Client: The target is the divalent-cation tolerance protein CutA from Synechococcus elongatus: MAEPSPLVETPDLRLLLTTVATEAEAQQLAQAAVEAGLAACVSITPIQSCYRWQGAIALDTEQQLSFKTTADRLESLQQWLQAQHPYDLPECLVLTPIASSAAYGDWLRSSLS
The starting minibinder is: GNIADMSPPELAEFIVYLEAQIAAKEERDDYVEYALKNLRLSDEERDEYEAERRRIRRDLIVYFYLLREARAAQ

Backbone model:
């Protein structure tokens, strides 16, 4: 009988978050990053972004990408993204998940080895 | 990169660069707004202009911030 994978600490895992304007841009970046071995998986989420623009509050539709990767691939991923991103000054936020299920974390690492 | 680490000539050059980027983006944004308001656009053309407007505005928010910080550091 198989037990669920326990949660284990994952100081070596990284999420990189960015946004683009269109689904086509998001799909192209996600596909290319996985093909290049820079991310094991890229999640694409339609979002609304709310921000101050010229004294008023703007609300825009964008696409968020979450690149699932490891610390040792992060610099290459970020440099690649700077070169490929359609914005001049894109959002680039890096998160460290505190834990993952063991099986998922192992898969993520093996996908990039 | 970091404004705080720039020498005075590097900072002056960066300000000129930022001003040029902002001017180019604002000129393009003016045209995009004109097109969205005044041209007869297909649904695809409208979507393309609206996406471009989003990209320009996201860049301008950061460019405006950087220019303000660079001028304050002079």
């Amino acid at each position: 009988m198989a037990e669920p994978s326990p949660l284990v600490e994952t100081p070596d895992l990284r999420l990189l978050l960015t946004t683009v304007a269109t689904e086509a841009e998001a799909q192209q970046l996600a596909q290319a990053a996985v093909e290049a071995g820079l991310a094991a998986c890229v999640s694409i989420t339609p979002i609304q972004s709310c921000y101050r623009w010229q004294g008023a509050i703007a609300l825009d539709t964008e696409q968020q990408l979450s690149f699932k990767t490891t610390a040792d691939r992060l610099e290459s991923l970020q440099q690649w993204l700077q070169a490929q991103h359609p914005y001049d000054l894109p959002e680039c936020l890096v998160l460290t998940p505190i834990a993952s299920s063991a099986a998922y974390g192992d898969w993520l690492r093996s996908s990039l080895s | 990169g970091n404004i705080a680490d720039m020498s005075p000539p590097e900072l002056a050059e960066f300000i000129v660069y930022l001003e040029a980027q902002i001017a180019a983006k604002e000129e393009r944004d003016d045209y995009v707004e004109y097109a969205l308001k005044n041209l007869r656009l297909s649904d695809e053309e409208r979507d393309e202009y609206e996406a471009e407007r989003r990209r320009i505005r996201r860049d301008l928010i950061v460019y405006f911030y950087l220019l303000r910080e660079a001028r304050a550091a002079q």

Consultant: Every structure and outcome here comes from prediction, with nothing measured in the lab.

Client: What happens with alanine 51 to glycine, arginine 58 to asparagine, aspartate 59 to lysine and tyrosine 63 to phenylalanine?

Consultant: This mutant is computed to be strongly unfavorable, with no reliable placement on CutA. All four swaps lie in the binder's second helix. Originally, Arg58 forms a salt bridge with target Glu62, while Asp59 and Tyr63 hydrogen-bond to the target loop around Asp88. Disrupting these together may be too much. The starting design remains the reference.

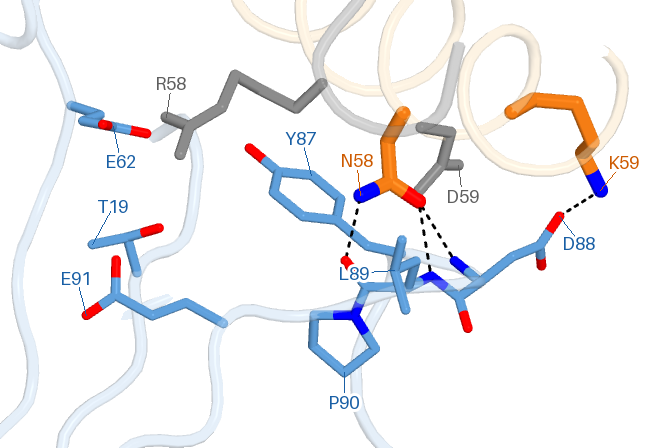
Arginine 58 to asparagine and aspartate 59 to lysine near target Glu62 and Asp88, with old side chains gray, new ones orange and target residues blue. Only one of the repeated predictions is pictured each time, with dashes for its possible hydrogen bonds; the text goes by what most predictions agree on, which may be fewer bonds.

Client: And arginine 54 to alanine, aspartate 59 to glutamate, isoleucine 61 to valine and tyrosine 63 to arginine?

Consultant: The set is computed to be very unfavorable, and its pose is uncertain. In the reference, binder Asp59 hydrogen-bonds to the backbone of target Asp88 and Leu89. Glutamate keeps the charge but may be too long for that geometry, though the other swaps could equally be responsible.

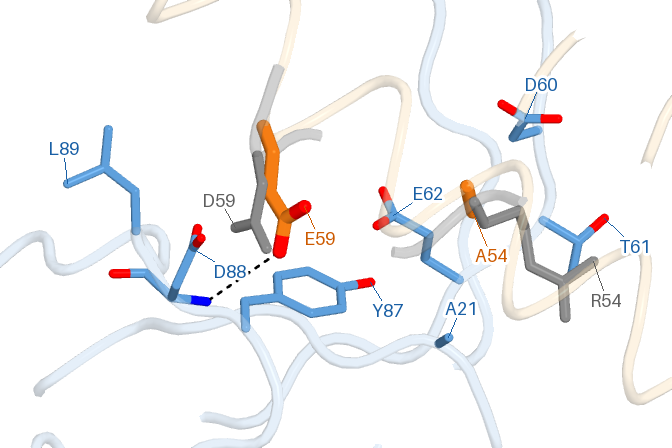
Aspartate 59 to glutamate and arginine 54 to alanine, with target Ala21, Asp60 and Asp88.

Client: What about arginine 58 to histidine with valine 62 to methionine?

Consultant: The pair is computed to be favorable and becomes the reference. His58 gives up arginine's salt bridge with target Glu62, but hydrogen-bonds to the Leu89 backbone and rests against Tyr87, Pro90 and Glu91. Binder Met62 covers target Leu89, as valine did, and binder Arg54 now pairs with Glu62. A closer fit to the loop may explain the gain, but neither swap is tested alone.

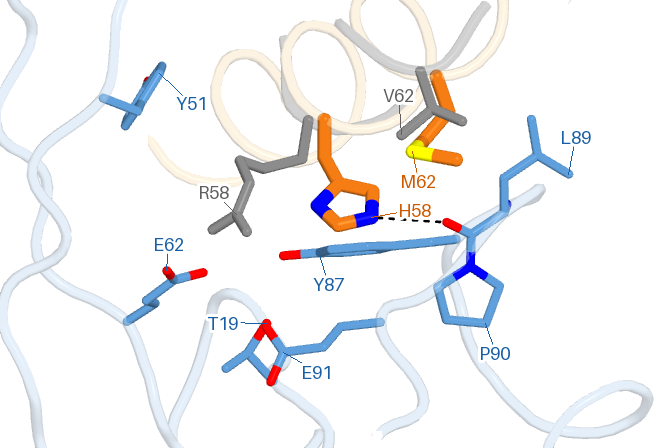
Arginine 58 to histidine and valine 62 to methionine beside target Tyr87, Leu89 and Pro90.

Client: Arginine 57 to phenylalanine and methionine 62 to alanine?

Consultant: Together they are computed to be heavily unfavorable, leaving no dependable pose. Binder Arg57 lies against target Tyr51 and Trp53 and hydrogen-bonds to the tyrosine, a bond phenylalanine cannot supply. Alanine would also leave target Leu89 less covered.

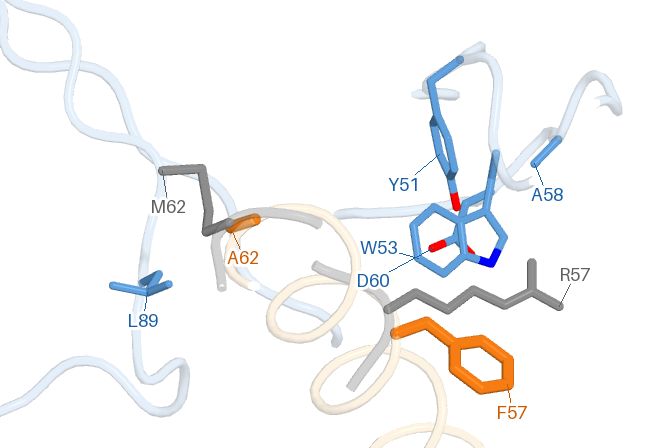
Arginine 57 to phenylalanine and methionine 62 to alanine, with target Tyr51, Trp53 and Leu89.

Client: How do glutamine 21 to asparagine and aspartate 59 to arginine fare?

Consultant: They are computed to be sharply unfavorable, with no trustworthy docking. Gln21, in the binder's first helix, only grazes target Asp88, so suspicion falls on position 59. A positive charge near Asp88 looks attractive, but arginine probably cannot reproduce aspartate's backbone hydrogen bonds.

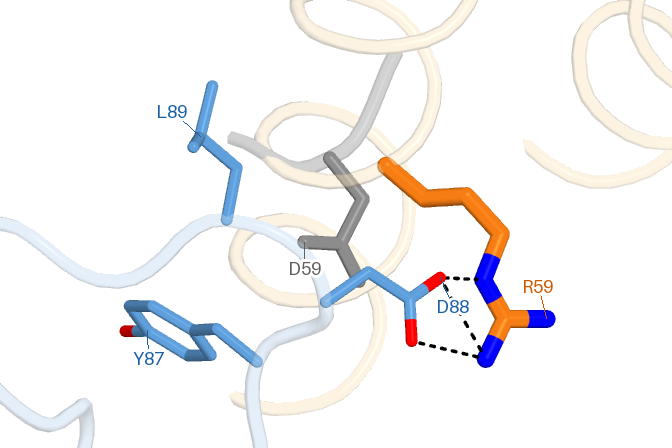
Aspartate 59 to arginine beside target Tyr87, Asp88 and Leu89.

Client: What of alanine 51 to leucine, arginine 57 to lysine, aspartate 59 to asparagine and methionine 62 to leucine?

Consultant: This combination is computed to be markedly unfavorable. On the binder, Asn59 keeps the backbone bonds without the like-charge pairing, Lys57 adds a salt bridge to target Asp60, and Leu51 reaches target Glu25. Binder Arg54 loses its packing against Asp60, but the contacts don't explain so large a drop.

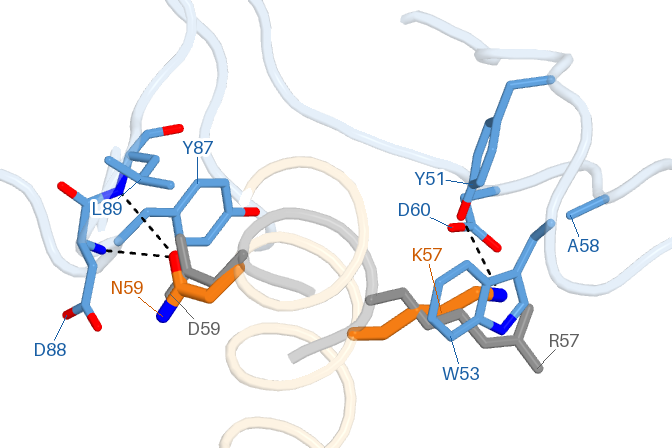
Arginine 57 to lysine and aspartate 59 to asparagine, with target Tyr51, Asp60 and Asp88.

Client: Arginine 54 to asparagine, isoleucine 61 to valine, methionine 62 to phenylalanine and leucine 66 to methionine?

Consultant: The mutant is computed to be very unfavorable and has no settled pose. Asparagine lacks the charge and reach that pair binder Arg54 with target Glu62. The other swaps reshape the hydrophobic surface facing target Tyr51, Trp53 and Leu89, so the cause may be shared.

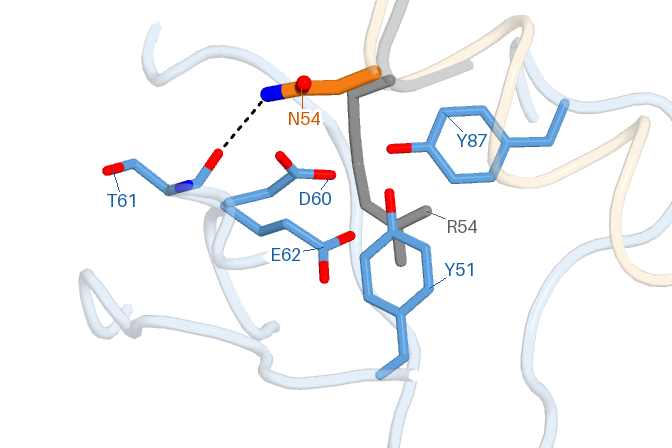
Arginine 54 to asparagine near target Tyr51, Asp60 and Glu62.

Client: Suppose we take alanine 51 to glutamate, arginine 54 to tyrosine, arginine 57 to lysine and phenylalanine 64 to alanine?

Consultant: That is computed to be strongly unfavorable, with its placement unresolved. It trades the binder's Arg54 salt bridge and Phe64's contact with target Trp53 for side chains unlikely to replace them, and adds negative charge facing an acidic surface.

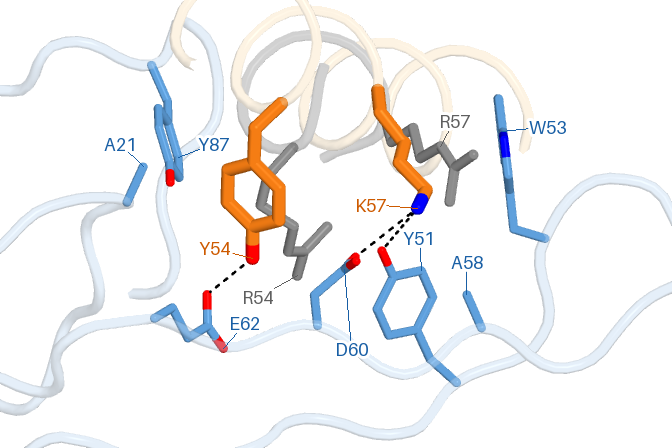
Arginine 54 to tyrosine and arginine 57 to lysine, with target Tyr51, Trp53 and Glu62.

Client: And alanine 51 to glutamate, aspartate 59 to threonine, leucine 60 to isoleucine and phenylalanine 64 to methionine?

Consultant: These are computed to be severely unfavorable, without a credible pose. Binder Leu60 and Phe64 both touch target Trp53 in the reference. Threonine and isoleucine branch close to the backbone, which may suit the helix poorly, and Asp59's loop bonds are at risk.

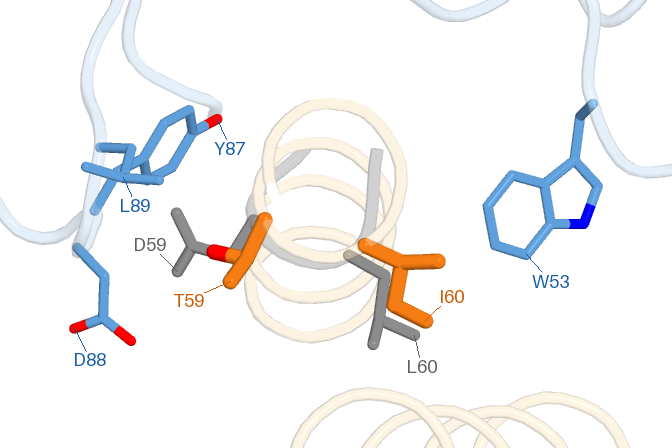
Aspartate 59 to threonine and leucine 60 to isoleucine, with target Trp53 and Asp88.

Client: Arginine 55 to methionine, arginine 57 to alanine, histidine 58 to aspartate and isoleucine 61 to glutamate?

Consultant: The result is computed to be deeply unfavorable, and no convincing complex emerges. Binder Arg55 normally pairs with target Glu25, and Ile61 nestles against the target's aromatic rings. Removing arginines while adding carboxylates probably both repels the acidic target and spoils that packing.

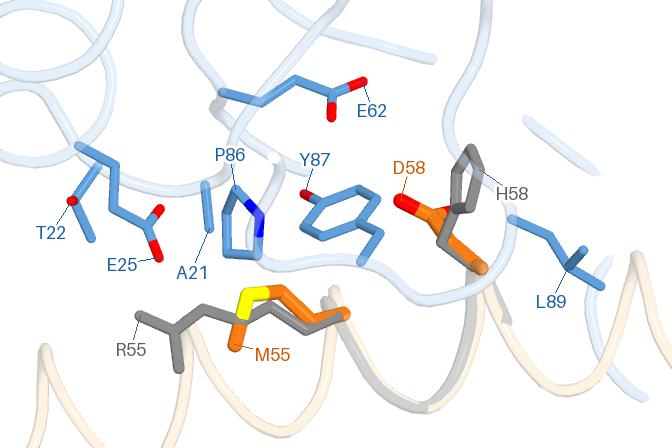
Arginine 55 to methionine and histidine 58 to aspartate, overlaid on the reference pose near target Glu25, Glu62 and Tyr87.

Client: What about leucine 60 to phenylalanine with isoleucine 61 to valine?

Consultant: This pair is computed to be unfavorable. Both new residues still touch target Trp53, but the shorter Val61 no longer reaches target Tyr51, and binder Phe64 loses Trp53. Shape seems to matter here as well as hydrophobicity.

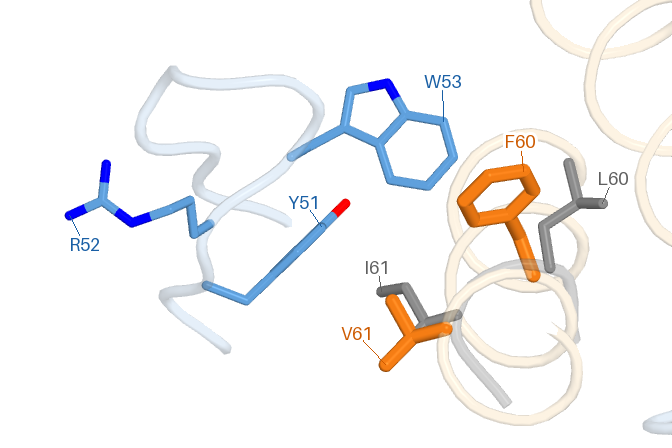
Isoleucine 61 to valine and leucine 60 to phenylalanine beside target Tyr51 and Trp53.

Client: Aspartate 29 to leucine, glutamate 50 to lysine, phenylalanine 64 to arginine and glutamate 69 to leucine?

Consultant: This mutant is computed to be favorable and takes over as the reference. Leu29, in the binder's first helix, makes a new contact with target Trp53, which Arg64 only brushes. Binder Arg53 gains a salt bridge to target Asp60. Lys50 and Leu69 make no lasting contact, though the more positive overall charge may suit this acidic site. No single swap can take the credit.

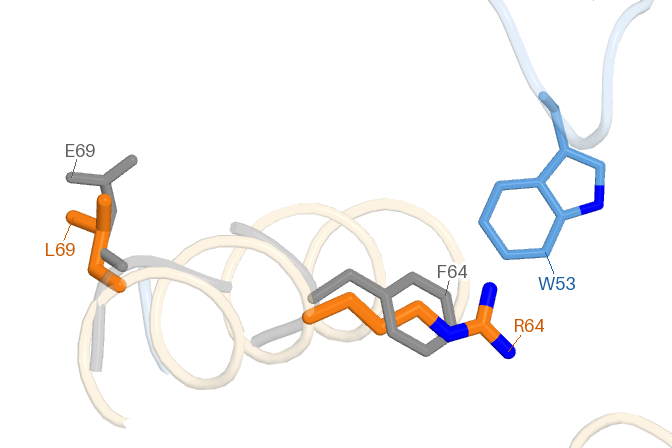
Phenylalanine 64 to arginine and glutamate 69 to leucine, with target Trp53.

Client: How about arginine 54 to lysine, leucine 60 to glutamine, isoleucine 61 to glutamate and leucine 66 to phenylalanine?

Consultant: They are computed to be strongly unfavorable. Binder Lys54 keeps arginine's packing but loses the salt bridge to target Glu62. Gln60 and Glu61 put polar groups against target Trp53, probably a poor match, and Glu61 loses Tyr51. Phe66's fuller contact with target Leu89 evidently doesn't compensate.

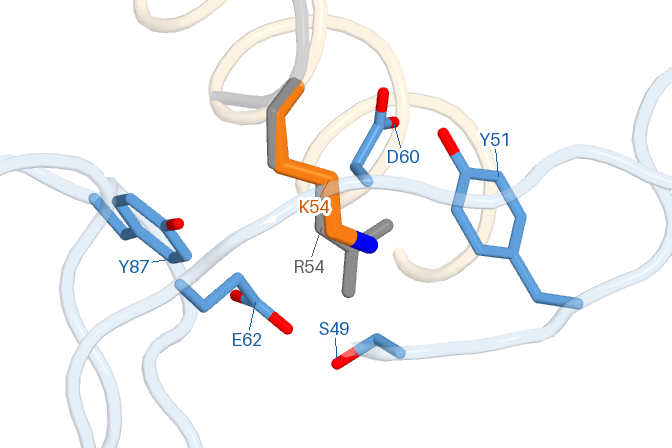
Arginine 54 to lysine near target Tyr51, Asp60 and Glu62.

Client: Valine 16 to alanine, arginine 40 to glutamate, histidine 58 to lysine and arginine 64 to glutamate?

Consultant: The group is computed to be very unfavorable. Binder Lys58 gains a salt bridge with target Glu62 but loses histidine's bond to the Leu89 backbone, and Glu64 leaves target Trp53. Positions 16 and 40 sit off the interface, so they could act through the fold or overall charge.

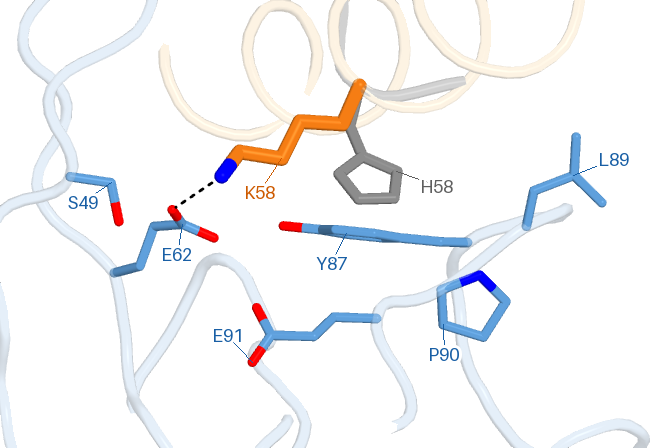
Histidine 58 to lysine beside target Glu62, Tyr87 and Leu89.

Client: Arginine 55 to phenylalanine and arginine 57 to methionine?

Consultant: Both together are computed to be heavily unfavorable. Phe55 still touches target Tyr87, and Met57 target Tyr51 and Trp53, but the salt bridge to Glu25 and hydrogen bond to Tyr51 disappear. Binder Arg54 also replaces Arg53 as the partner of target Asp60. The arginines' polar tips appear to matter beyond their packing.

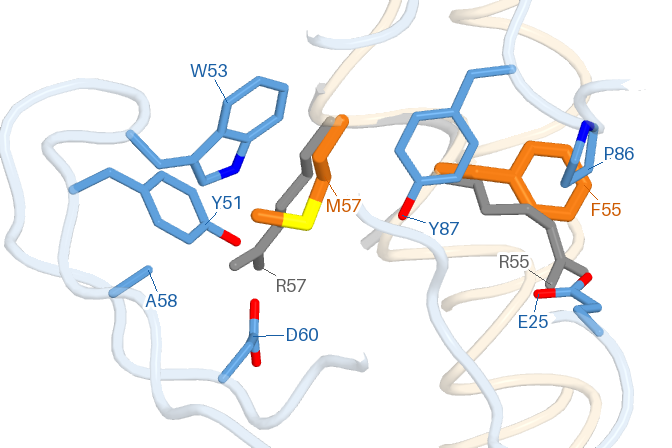
Arginine 55 to phenylalanine and arginine 57 to methionine, with target Glu25, Tyr51 and Tyr87.

Client: And aspartate 47 to alanine with alanine 73 to leucine?

Consultant: The pair is computed to be roughly neutral, so the reference stands. Both positions lie in the binder's second helix, without stable target contact before or after.

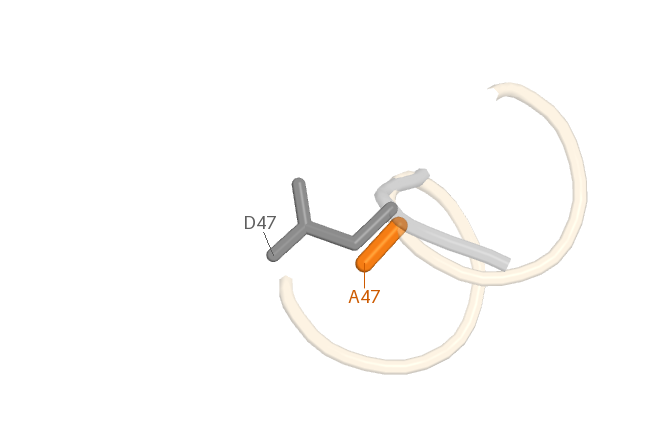
Aspartate 47 to alanine, with no target residue near enough to draw.

Client: Arginine 54 to alanine and arginine 64 to lysine?

Consultant: This mutant is computed to be unfavorable. Ala54 still touches target Asp60 but loses Tyr51 and the Glu62 salt bridge, while Lys64 drops a faint contact with target Trp53. Binder Arg53's salt bridge and Arg57's packing on Tyr51 also go, suggesting Arg54 supports its neighbors.

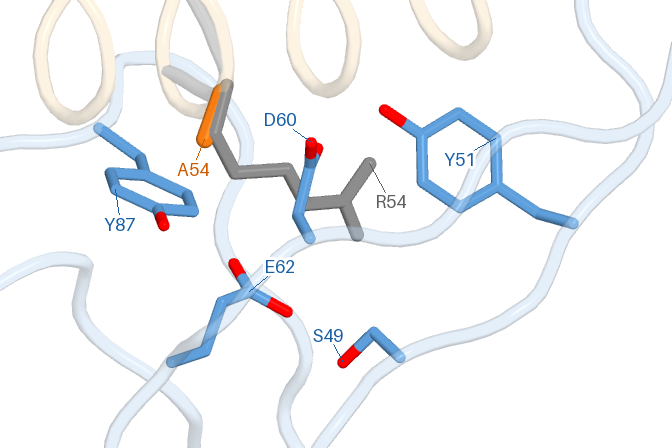
Arginine 54 to alanine near target Tyr51, Asp60 and Glu62.

Client: Which design comes out best?

Consultant: The one carrying arginine 58 to histidine, valine 62 to methionine, aspartate 29 to leucine, glutamate 50 to lysine, phenylalanine 64 to arginine and glutamate 69 to leucine. It is computed to be far more favorable than the start, with a confidently predicted interface: GNIADMSPPELAEFIVYLEAQIAAKEERLDYVEYALKNLRLSDEERDEYKAERRRIRHDLIMYRYLLRLARAAQ

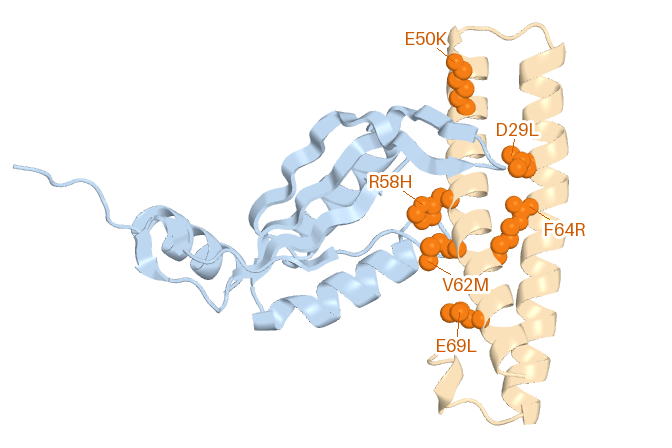
The whole final complex, with the target pale blue, the binder pale orange and side chains that differ from the start as orange spheres.

Client: So what does CutA want from a binder?

Consultant: The predictions favor positive side chains facing its acidic residues: binder Arg53 at Asp60, Arg54 at Glu62, Arg55 at Glu25 and Lys25 at Asp88. Against the target's Tyr51 and Trp53, they favor hydrophobic packing from binder Leu29, Leu60 and Ile61, with Arg57 adding a hydrogen bond. At the target loop from Tyr87 to Leu89, they favor backbone hydrogen bonds from binder His58 and Asp59, a bond from Tyr63 to Asp88, and Met62 covering Leu89.

They disfavor mutants that remove the central arginines, shrink Ile61 or make it polar, or replace Asp59, despite its negative neighbor. Since swaps always come in groups, these preferences for individual positions remain inferences.